# Side-chain changes in a minibinder against a Pedobacter transcriptional regulator

The target was a helix-turn-helix transcriptional regulator from Pedobacter, or possibly one domain of it: MKKEAGIVIKAIRLRLGYKQEYVAQKINISASLLGHIENGRVGLDIDKLYLLANLYHVLPRNILEIAIELYKNKTEDGLDRAISYITTK

The starting design was a 90-residue minibinder: SSKKKVTRKEVIDLAIEVFKEKGYDPELVYSLENMTPEERDEAIDKNAEELGKEGLLALWAVAAYLAAERGSKNGQPFAEDILELIRSLR

Structure prediction before any mutation:
Amino acid sequence: MKKEAGIVIKAIRLRLGYKQEYVAQKINISASLLGHIENGRVGLDIDKLYLLANLYHVLPRNILEIAIELYKNKTEDGLDRAISYITTK
Amino acid sequence: SSKKKVTRKEVIDLAIEVFKEKGYDPELVYSLENMTPEERDEAIDKNAEELGKEGLLALWAVAAYLAAERGSKNGQPFAEDILELIRSLR
Repeated sequence: MKKEAGIVIKAIRLRLGYKQEYVAQKINISASLLGHIENGRVGLDIDKLYLLANLYHVLPRNILEIAIELYKNKTEDGLDRAISYITTK
Repeated sequence: SSKKKVTRKEVIDLAIEVFKEKGYDPELVYSLENMTPEERDEAIDKNAEELGKEGLLALWAVAAYLAAERGSKNGQPFAEDILELIRSLR
């Protein structure tokens, strides 16, 4: 499921218009490491999950729930809608 | 805002209750305590197809708590959030 978590945090970052370098600096990691997390090569640990959720103004559980749905459904259908819902209003 | 400290036992016991309520083997939750972070990631992936959403969230939340616990002396900055997540799965 680290691949699915990476897909979700990347989709949120892109929707918010943030560059990897900006996000990486805000949570005190390298842009290279953030890239590996987003690509599923490195797992998203709890520290980074909560720091990213705070930065993105979403609930950490929203990230986890969407990642589980991606895994269970085996498709990114509905991903943009789910991301839009948690990042607006 | 509460000064109450979430304990490892509270997190694990609550996840155990979720597992029992959903018909899953609680030994999977207990086994996480003796794993490295990498082993926990593998255990979640191994069980992802057989656990329902609530079971997976509970397992992931315990693994997340244990990883954060290793990095803090006075509890975890997100421990209350993790406990509330697991509580919401019941």

The site was mostly helical, with a nonpolar stretch formed by target Ile46, Leu64 and Ile68, accompanied by Tyr50, Tyr71 and several charged residues. Binder helix 3 lay against target Met1, Tyr71 and Lys72, helix 4 covered the nonpolar stretch, and helix 5 reached target Tyr50 and Arg61.

All structures and binding changes were computed rather than measured, and reflect how a structure prediction model rated each variant's interface. Each mutant was made from, and compared with, the best binder so far, called the baseline.

## The turn into helix 4

Gly52Arg replaced a loop glycine that only grazed target Lys72. The mutant underperformed in silico and could not be placed reliably on the target. Glycine allows backbone angles that other residues resist, and the turn may have needed that freedom.

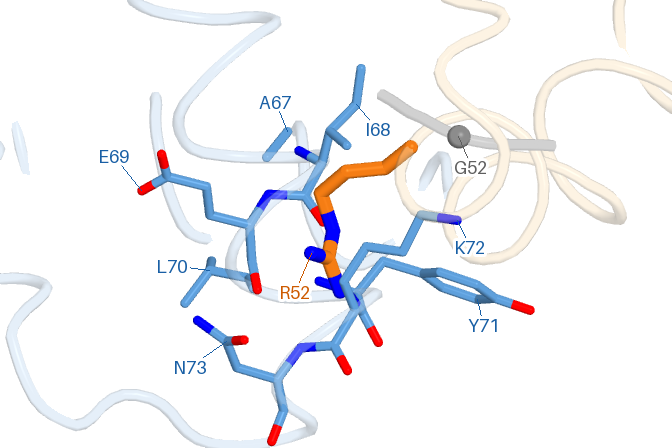
Gly52Arg laid onto the earlier pose near target Ile68, Tyr71 and Lys72, with the old residue gray, the new one orange and target residues blue. Dashes in these pictures mark polar contacts in a single prediction; some don't hold up in repeat predictions, and the text doesn't count them.

Lys53Met removed a charge at the start of helix 4, where the lysine rested against target Ile68. Predicted affinity was essentially unchanged, and the baseline stayed. Methionine touched target Ile68 and Glu69 in a shifted pose. Gains elsewhere, including a salt bridge from binder Glu49 to target Lys74, may have offset lost packing against target Ile46 and Ala67.

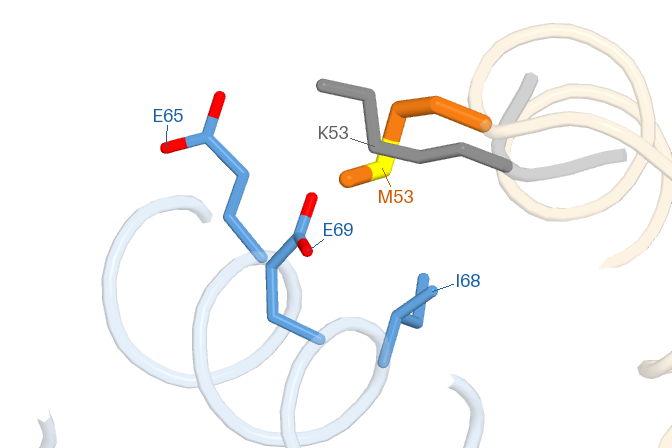
Lys53Met beside target Glu65, Ile68 and Glu69.

## The start of helix 5 and its preceding loop

Pro77Lys changed a helix 5 residue with no steady target contact. Predicted affinity rose sharply, and the mutant became the baseline. Lysine lay against target Tyr50, the pose shifted, and target Asp47 gained hydrogen bonds from the backbones of binder Lys73 and Asn74 and from the Asn74 side chain. Both the added packing and the removal of proline's backbone constraint may have helped this segment settle.

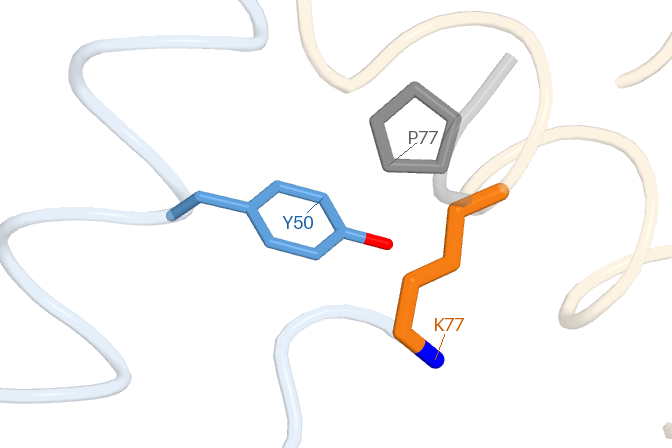
Pro77Lys beside target Tyr50, with the old binder laid onto the new pose.

In the loop, Ser72Leu replaced a serine that hydrogen-bonded to target Asp47. The mutation was predicted to diminish binding greatly. Leucine contacted target Ile46 and Asp47, but the backbone bonds from binder Lys73 and Asn74 to that aspartate disappeared. Nonpolar contact was probably a poor substitute for hydrogen bonds around a carboxylate.

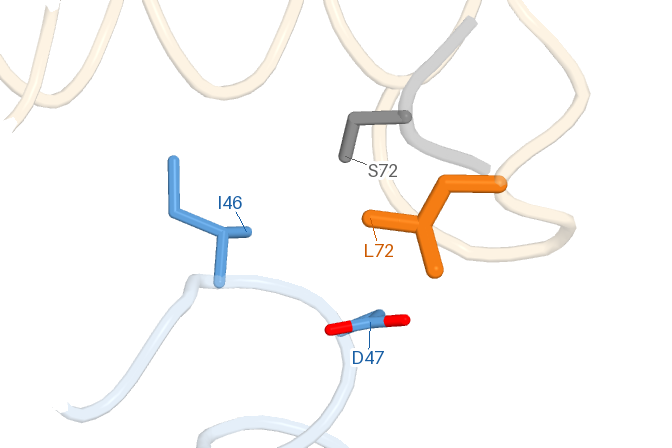
Ser72Leu with target Ile46 and Asp47.

Asn74Glu altered the residue that bonded to target Asp47 through both backbone and side chain while touching target Tyr50. This mutant came out far behind in the prediction. No dependable pose emerged, but replacing a hydrogen-bond donor with a negative charge plausibly repelled the aspartate.

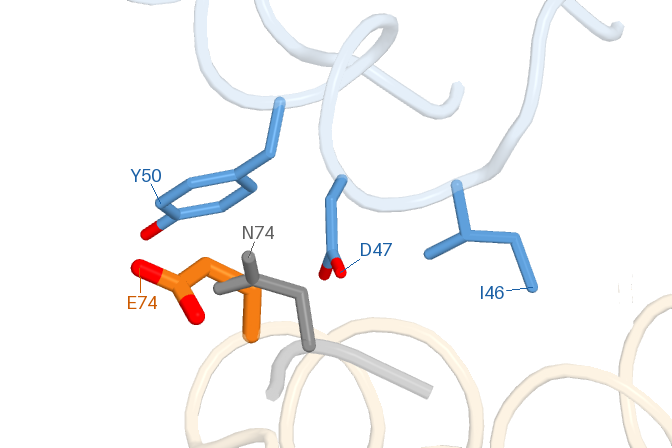
Asn74Glu near target Ile46, Asp47 and Tyr50.

Asn74Met/Leu85Asn changed the same asparagine together with a helix 5 leucine that by then touched target Glu65. The pair was predicted to destabilize the complex severely. Methionine kept contact with target Tyr50 but made neither bond to Asp47, while binder Asn85 met target Arg61. The missing bonds were a likely cause, although the two mutations were not separated.

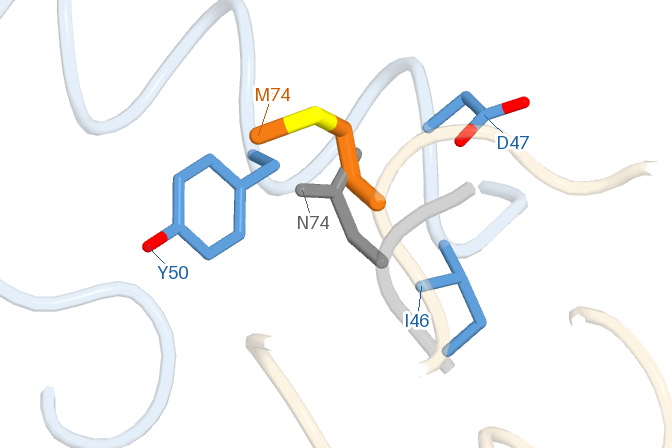
Asn74Met near target Ile46, Asp47 and Tyr50.

Ala48Pro/Asn74Ile combined another replacement of that asparagine with a change in helix 3, where alanine touched target Tyr71 and made a backbone hydrogen bond to target Lys72. Predicted affinity fell steeply, and the binder's placement was uncertain. Proline could have distorted helix 3, and isoleucine's side chain cannot donate a hydrogen bond, so either might have been responsible.

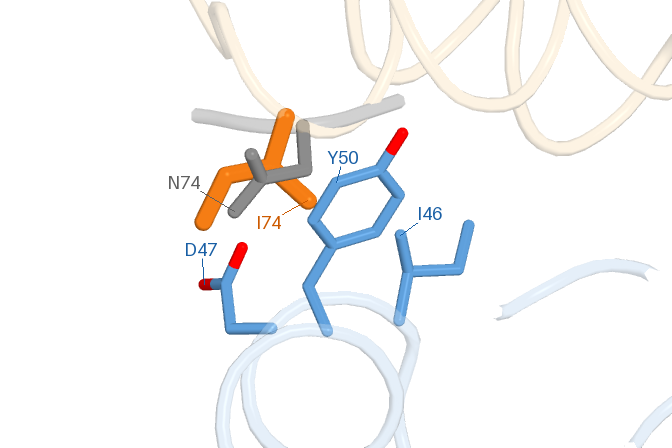
Asn74Ile near target Ile46, Asp47 and Tyr50.

## Behind the contact surface

Leu14Ala/Arg70Gln changed residues in helices 1 and 4, neither in steady contact with the target. The mutant outperformed the baseline in silico, and both mutations were carried forward. The new residues also lacked steady contacts, although binder Phe78 now reached target Arg61. The contacts offered no direct explanation, and neither mutation could be credited alone.

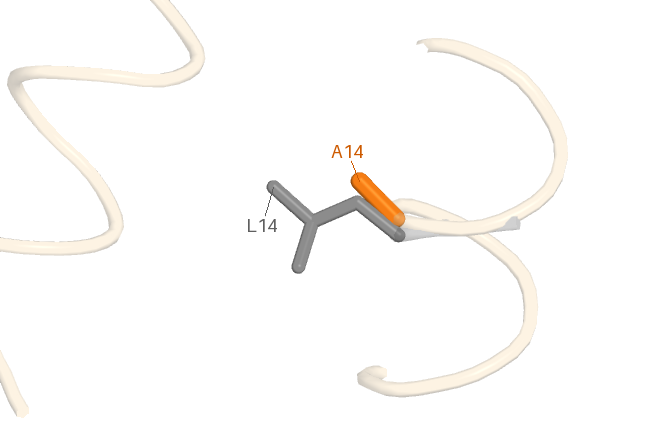
Leu14Ala, with no target residue close enough to be drawn.

## The faces of helices 4 and 5

Ile82Arg put a charge into helix 5 where isoleucine sat against target Leu64. The mutant underperformed by a wide margin in silico and yielded no trustworthy pose. A long, charged side chain was probably hard to accommodate against that leucine.

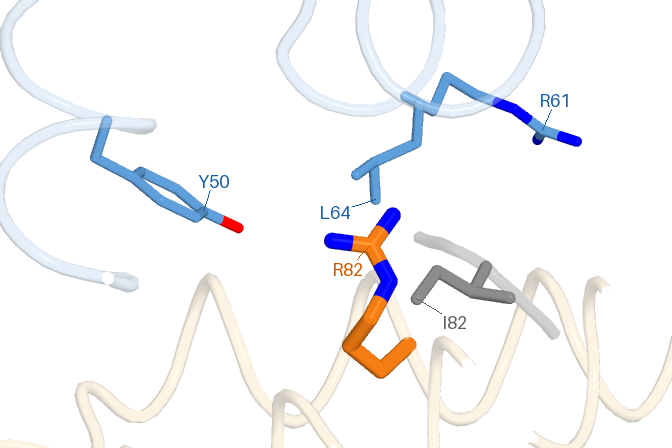
Ile82Arg with target Tyr50, Arg61 and Leu64.

Next door, Asp81Leu removed an aspartate that hydrogen-bonded to target Tyr50 and touched target Arg61. Predicted affinity fell markedly. Leucine still touched the arginine but could neither complement its charge nor bond to the tyrosine, which suggested that this position needed its polar group.

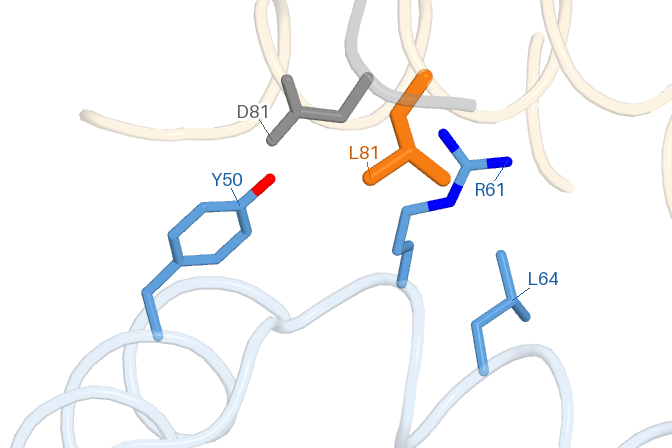
Asp81Leu with target Tyr50, Arg61 and Leu64.

Trp60Phe reduced the size of a helix 4 aromatic residue that, in this baseline, contacted target Leu64. The mutation was predicted to boost binding and joined the baseline. Phenylalanine reached target Met1 and Ile68 as well as Leu64, so the smaller ring apparently fitted this nonpolar patch better.

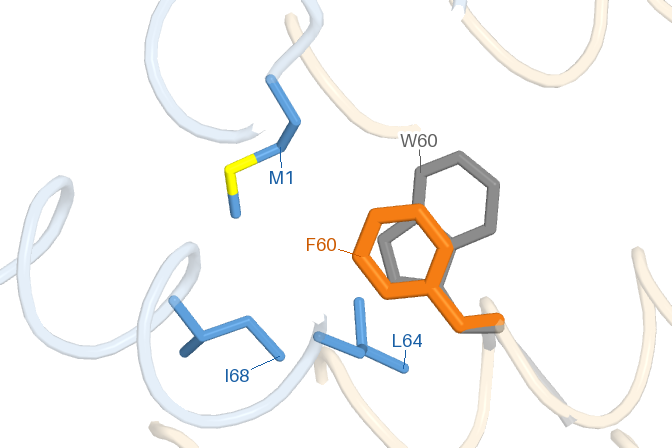
Trp60Phe among target Met1, Leu64 and Ile68.

One helical turn away, Leu57Glu replaced a leucine nestled against target Leu64 and Ile68. The mutant came out far behind in the prediction. Glutamate only brushed target Glu65 and Ile68, and probably suffered both from lost hydrophobic packing and from approaching another acid.

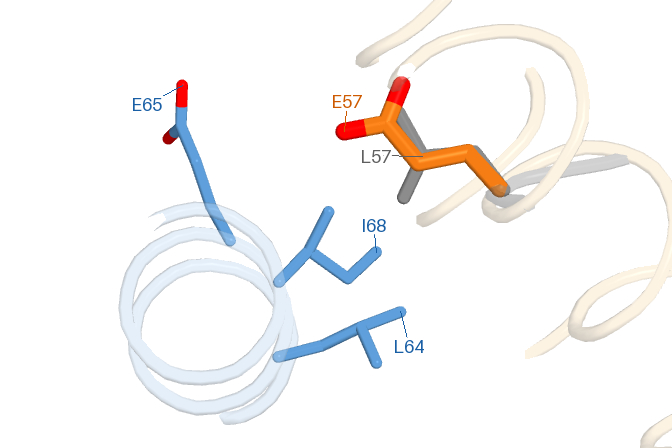
Leu57Glu facing target Leu64, Glu65 and Ile68.

Ala64Glu lengthened a helix 4 residue that scarcely reached target Ile46. It was predicted to destabilize the complex strongly. Glutamate made fuller contact with that isoleucine, but the hydrogen bonds from binder Ser72 to target Asp47 and from binder Glu49 to target Tyr71 were lost. An acid was probably ill suited to a nonpolar spot so near the aspartate.

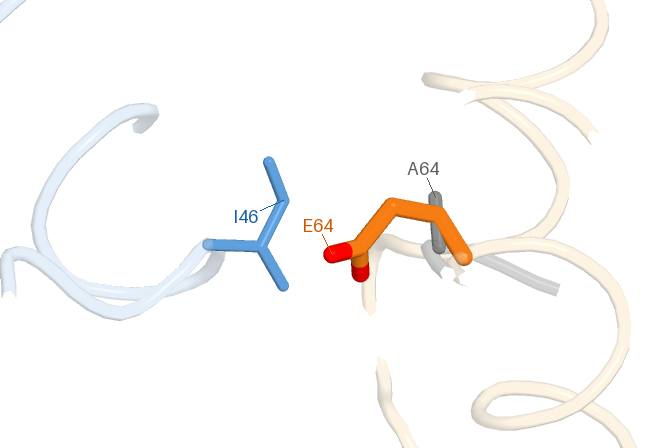
Ala64Glu beside target Ile46.

Leu57Tyr placed an aromatic ring where leucine met target Leu64 and Ile68. Predicted affinity held about level, and leucine was retained. Tyrosine preserved both contacts and added target Glu65, while binder Lys53 lost its salt bridge to that glutamate and some packing. The position seemed to tolerate extra bulk provided the nonpolar contacts survived.

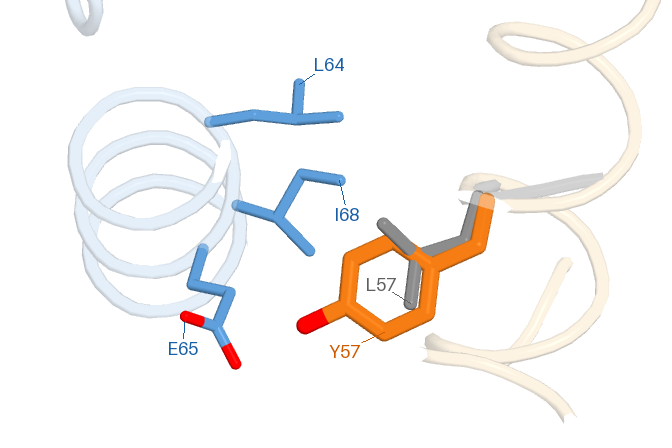
Leu57Tyr facing target Leu64, Glu65 and Ile68.

## Around target Ile46, Asp47 and Tyr50

Ser72Ile/Lys77Gly replaced both the serine bonded to target Asp47 and the lysine lying on target Tyr50. The pair was predicted to diminish binding. Isoleucine contacted target Ile46, glycine hardly reached the tyrosine, and binder Lys73 and Asp81 lost their hydrogen bonds to the target. Either mutation could have loosened this polar network.

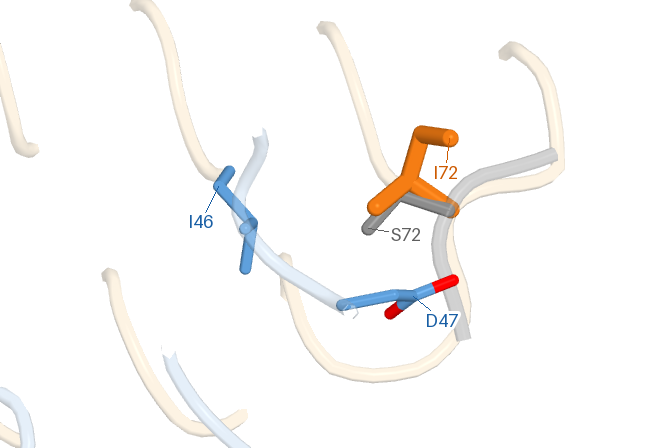
Ser72Ile with target Ile46 and Asp47.

Ala67Lys/Phe78Tyr changed a helix 4 alanine that skimmed target Ile46 and a helix 5 phenylalanine surrounded by target Ile46, Leu49, Tyr50, Pro60, Arg61 and Leu64. The mutant underperformed in silico. Lysine leaned on target Ile46, and tyrosine kept all of the ring's partners except Arg61. A charge against isoleucine or a hydroxyl in a largely nonpolar pocket could each have carried a cost.

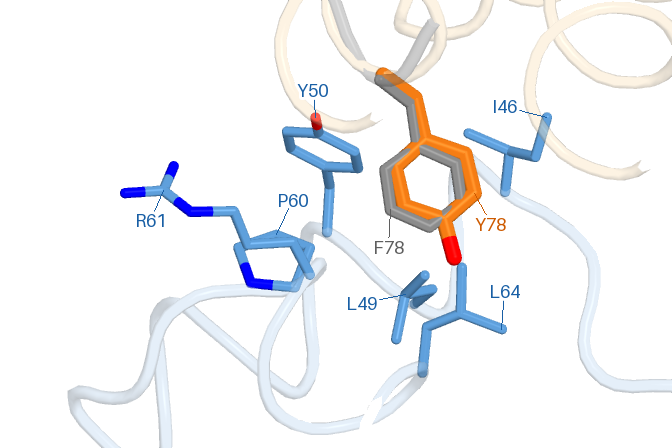
Phe78Tyr among target Ile46, Leu49, Tyr50, Pro60, Arg61 and Leu64.

Phe60Val/Phe78Ala removed the ring in that pocket along with the one spanning target Met1, Leu64 and Ile68. Predicted affinity fell sharply. Valine made no steady contact, and alanine reached only target Ile46 and Tyr50. Lost hydrophobic burial was the likely reason, though each position's share remained unknown.

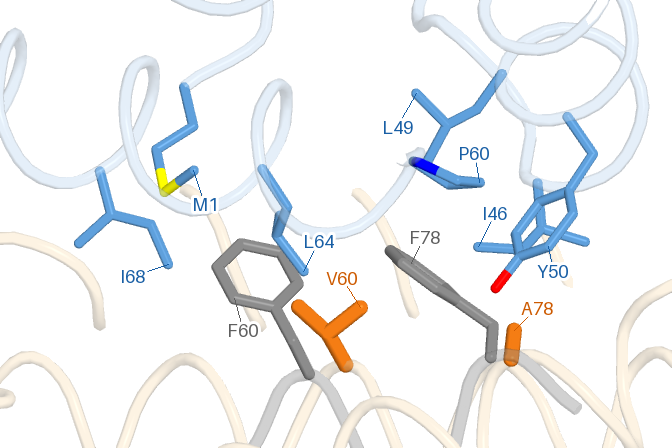
Phe60Val/Phe78Ala with target Met1, Ile46, Leu49, Tyr50, Pro60, Leu64 and Ile68.

Ser72Trp exchanged the loop serine, with its bond to target Asp47, for a large aromatic residue. The mutant finished far behind in the prediction. Tryptophan touched target Ile46, Asp47 and Tyr50, yet binder Lys73 and Asn74 lost their bonds to the aspartate. As with leucine and isoleucine, a larger side chain lacking the hydroxyl appeared to disrupt neighbouring hydrogen bonds.

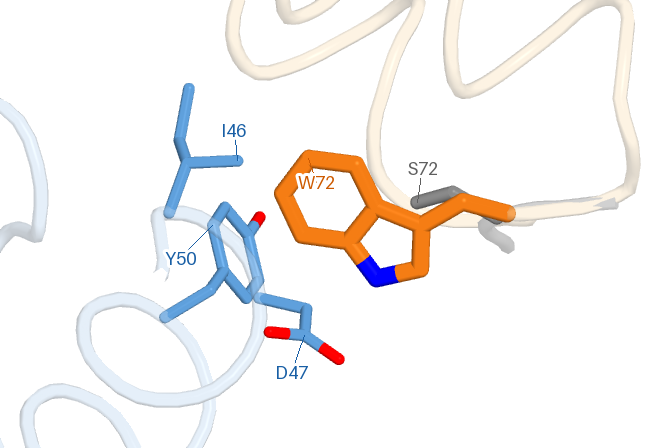
Ser72Trp near target Ile46, Asp47 and Tyr50, with the old binder laid onto the new pose.

## Beside target Tyr71 and Lys72

Leu51Val/Leu56Phe altered a loop leucine whose backbone bonded to target Lys72 and a helix 4 leucine touching target Ile68. Together they were predicted to destabilize the complex greatly. Valine kept the backbone bond and phenylalanine spread across target Met1, Ile68, Tyr71 and Lys72, but binder Glu49 lost its backbone bond to that tyrosine. The ring may have crowded its neighbours, or valine may have strained the turn.

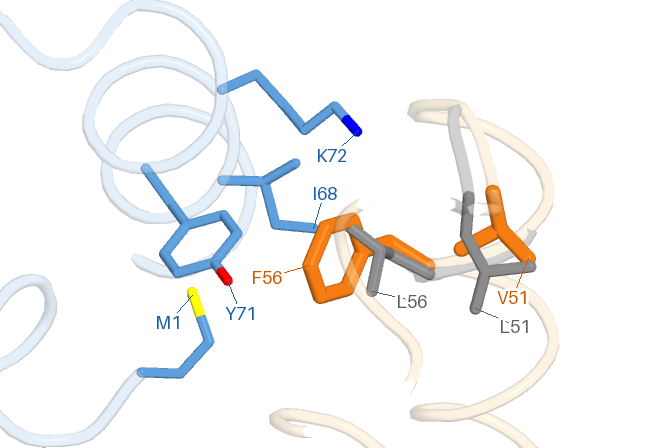
Leu51Val/Leu56Phe with target Met1, Ile68, Tyr71 and Lys72.

## The interface as a whole

The best design, Leu14Ala/Trp60Phe/Arg70Gln/Pro77Lys, came out far ahead of the start in the prediction, with a confidently modelled interface: SSKKKVTRKEVIDAAIEVFKEKGYDPELVYSLENMTPEERDEAIDKNAEELGKEGLLALFAVAAYLAAEQGSKNGQKFAEDILELIRSLR

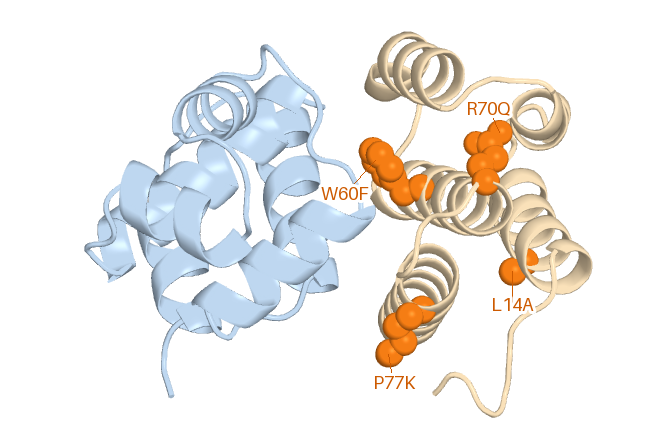
The final complex, with the target pale blue, the binder pale orange and the side chains that differ from the start as orange spheres.

The predictions favored a hydrophobic centre with well-fitted side chains. Binder Phe78 filled the pocket between target Ile46, Tyr50 and Leu64, while binder Phe60, Leu57 and Ile82 together covered target Leu64 and Ile68. Phenylalanine was preferred to tryptophan at position 60, and tyrosine was tolerated at 57.

Around this centre, they favored specific polar partners: binder Ser72, Asn74 and the Lys73 backbone for target Asp47, and binder Asp81 for target Tyr50 and Arg61. Lysine in place of proline at binder position 77, against target Tyr50, gave the largest predicted gain. At the other end, binder helix 3 and its glycine-containing turn supplied backbone hydrogen bonds to target Tyr71 and Lys72.

The predictions argued against acids at binder positions 57, 64 and 74, arginine at 52 or 82, leucine at 81, bulky residues at 72, and removing both central aromatic rings. Extra packing was consistently disfavored when it came at the expense of the hydrogen bonds to target Asp47.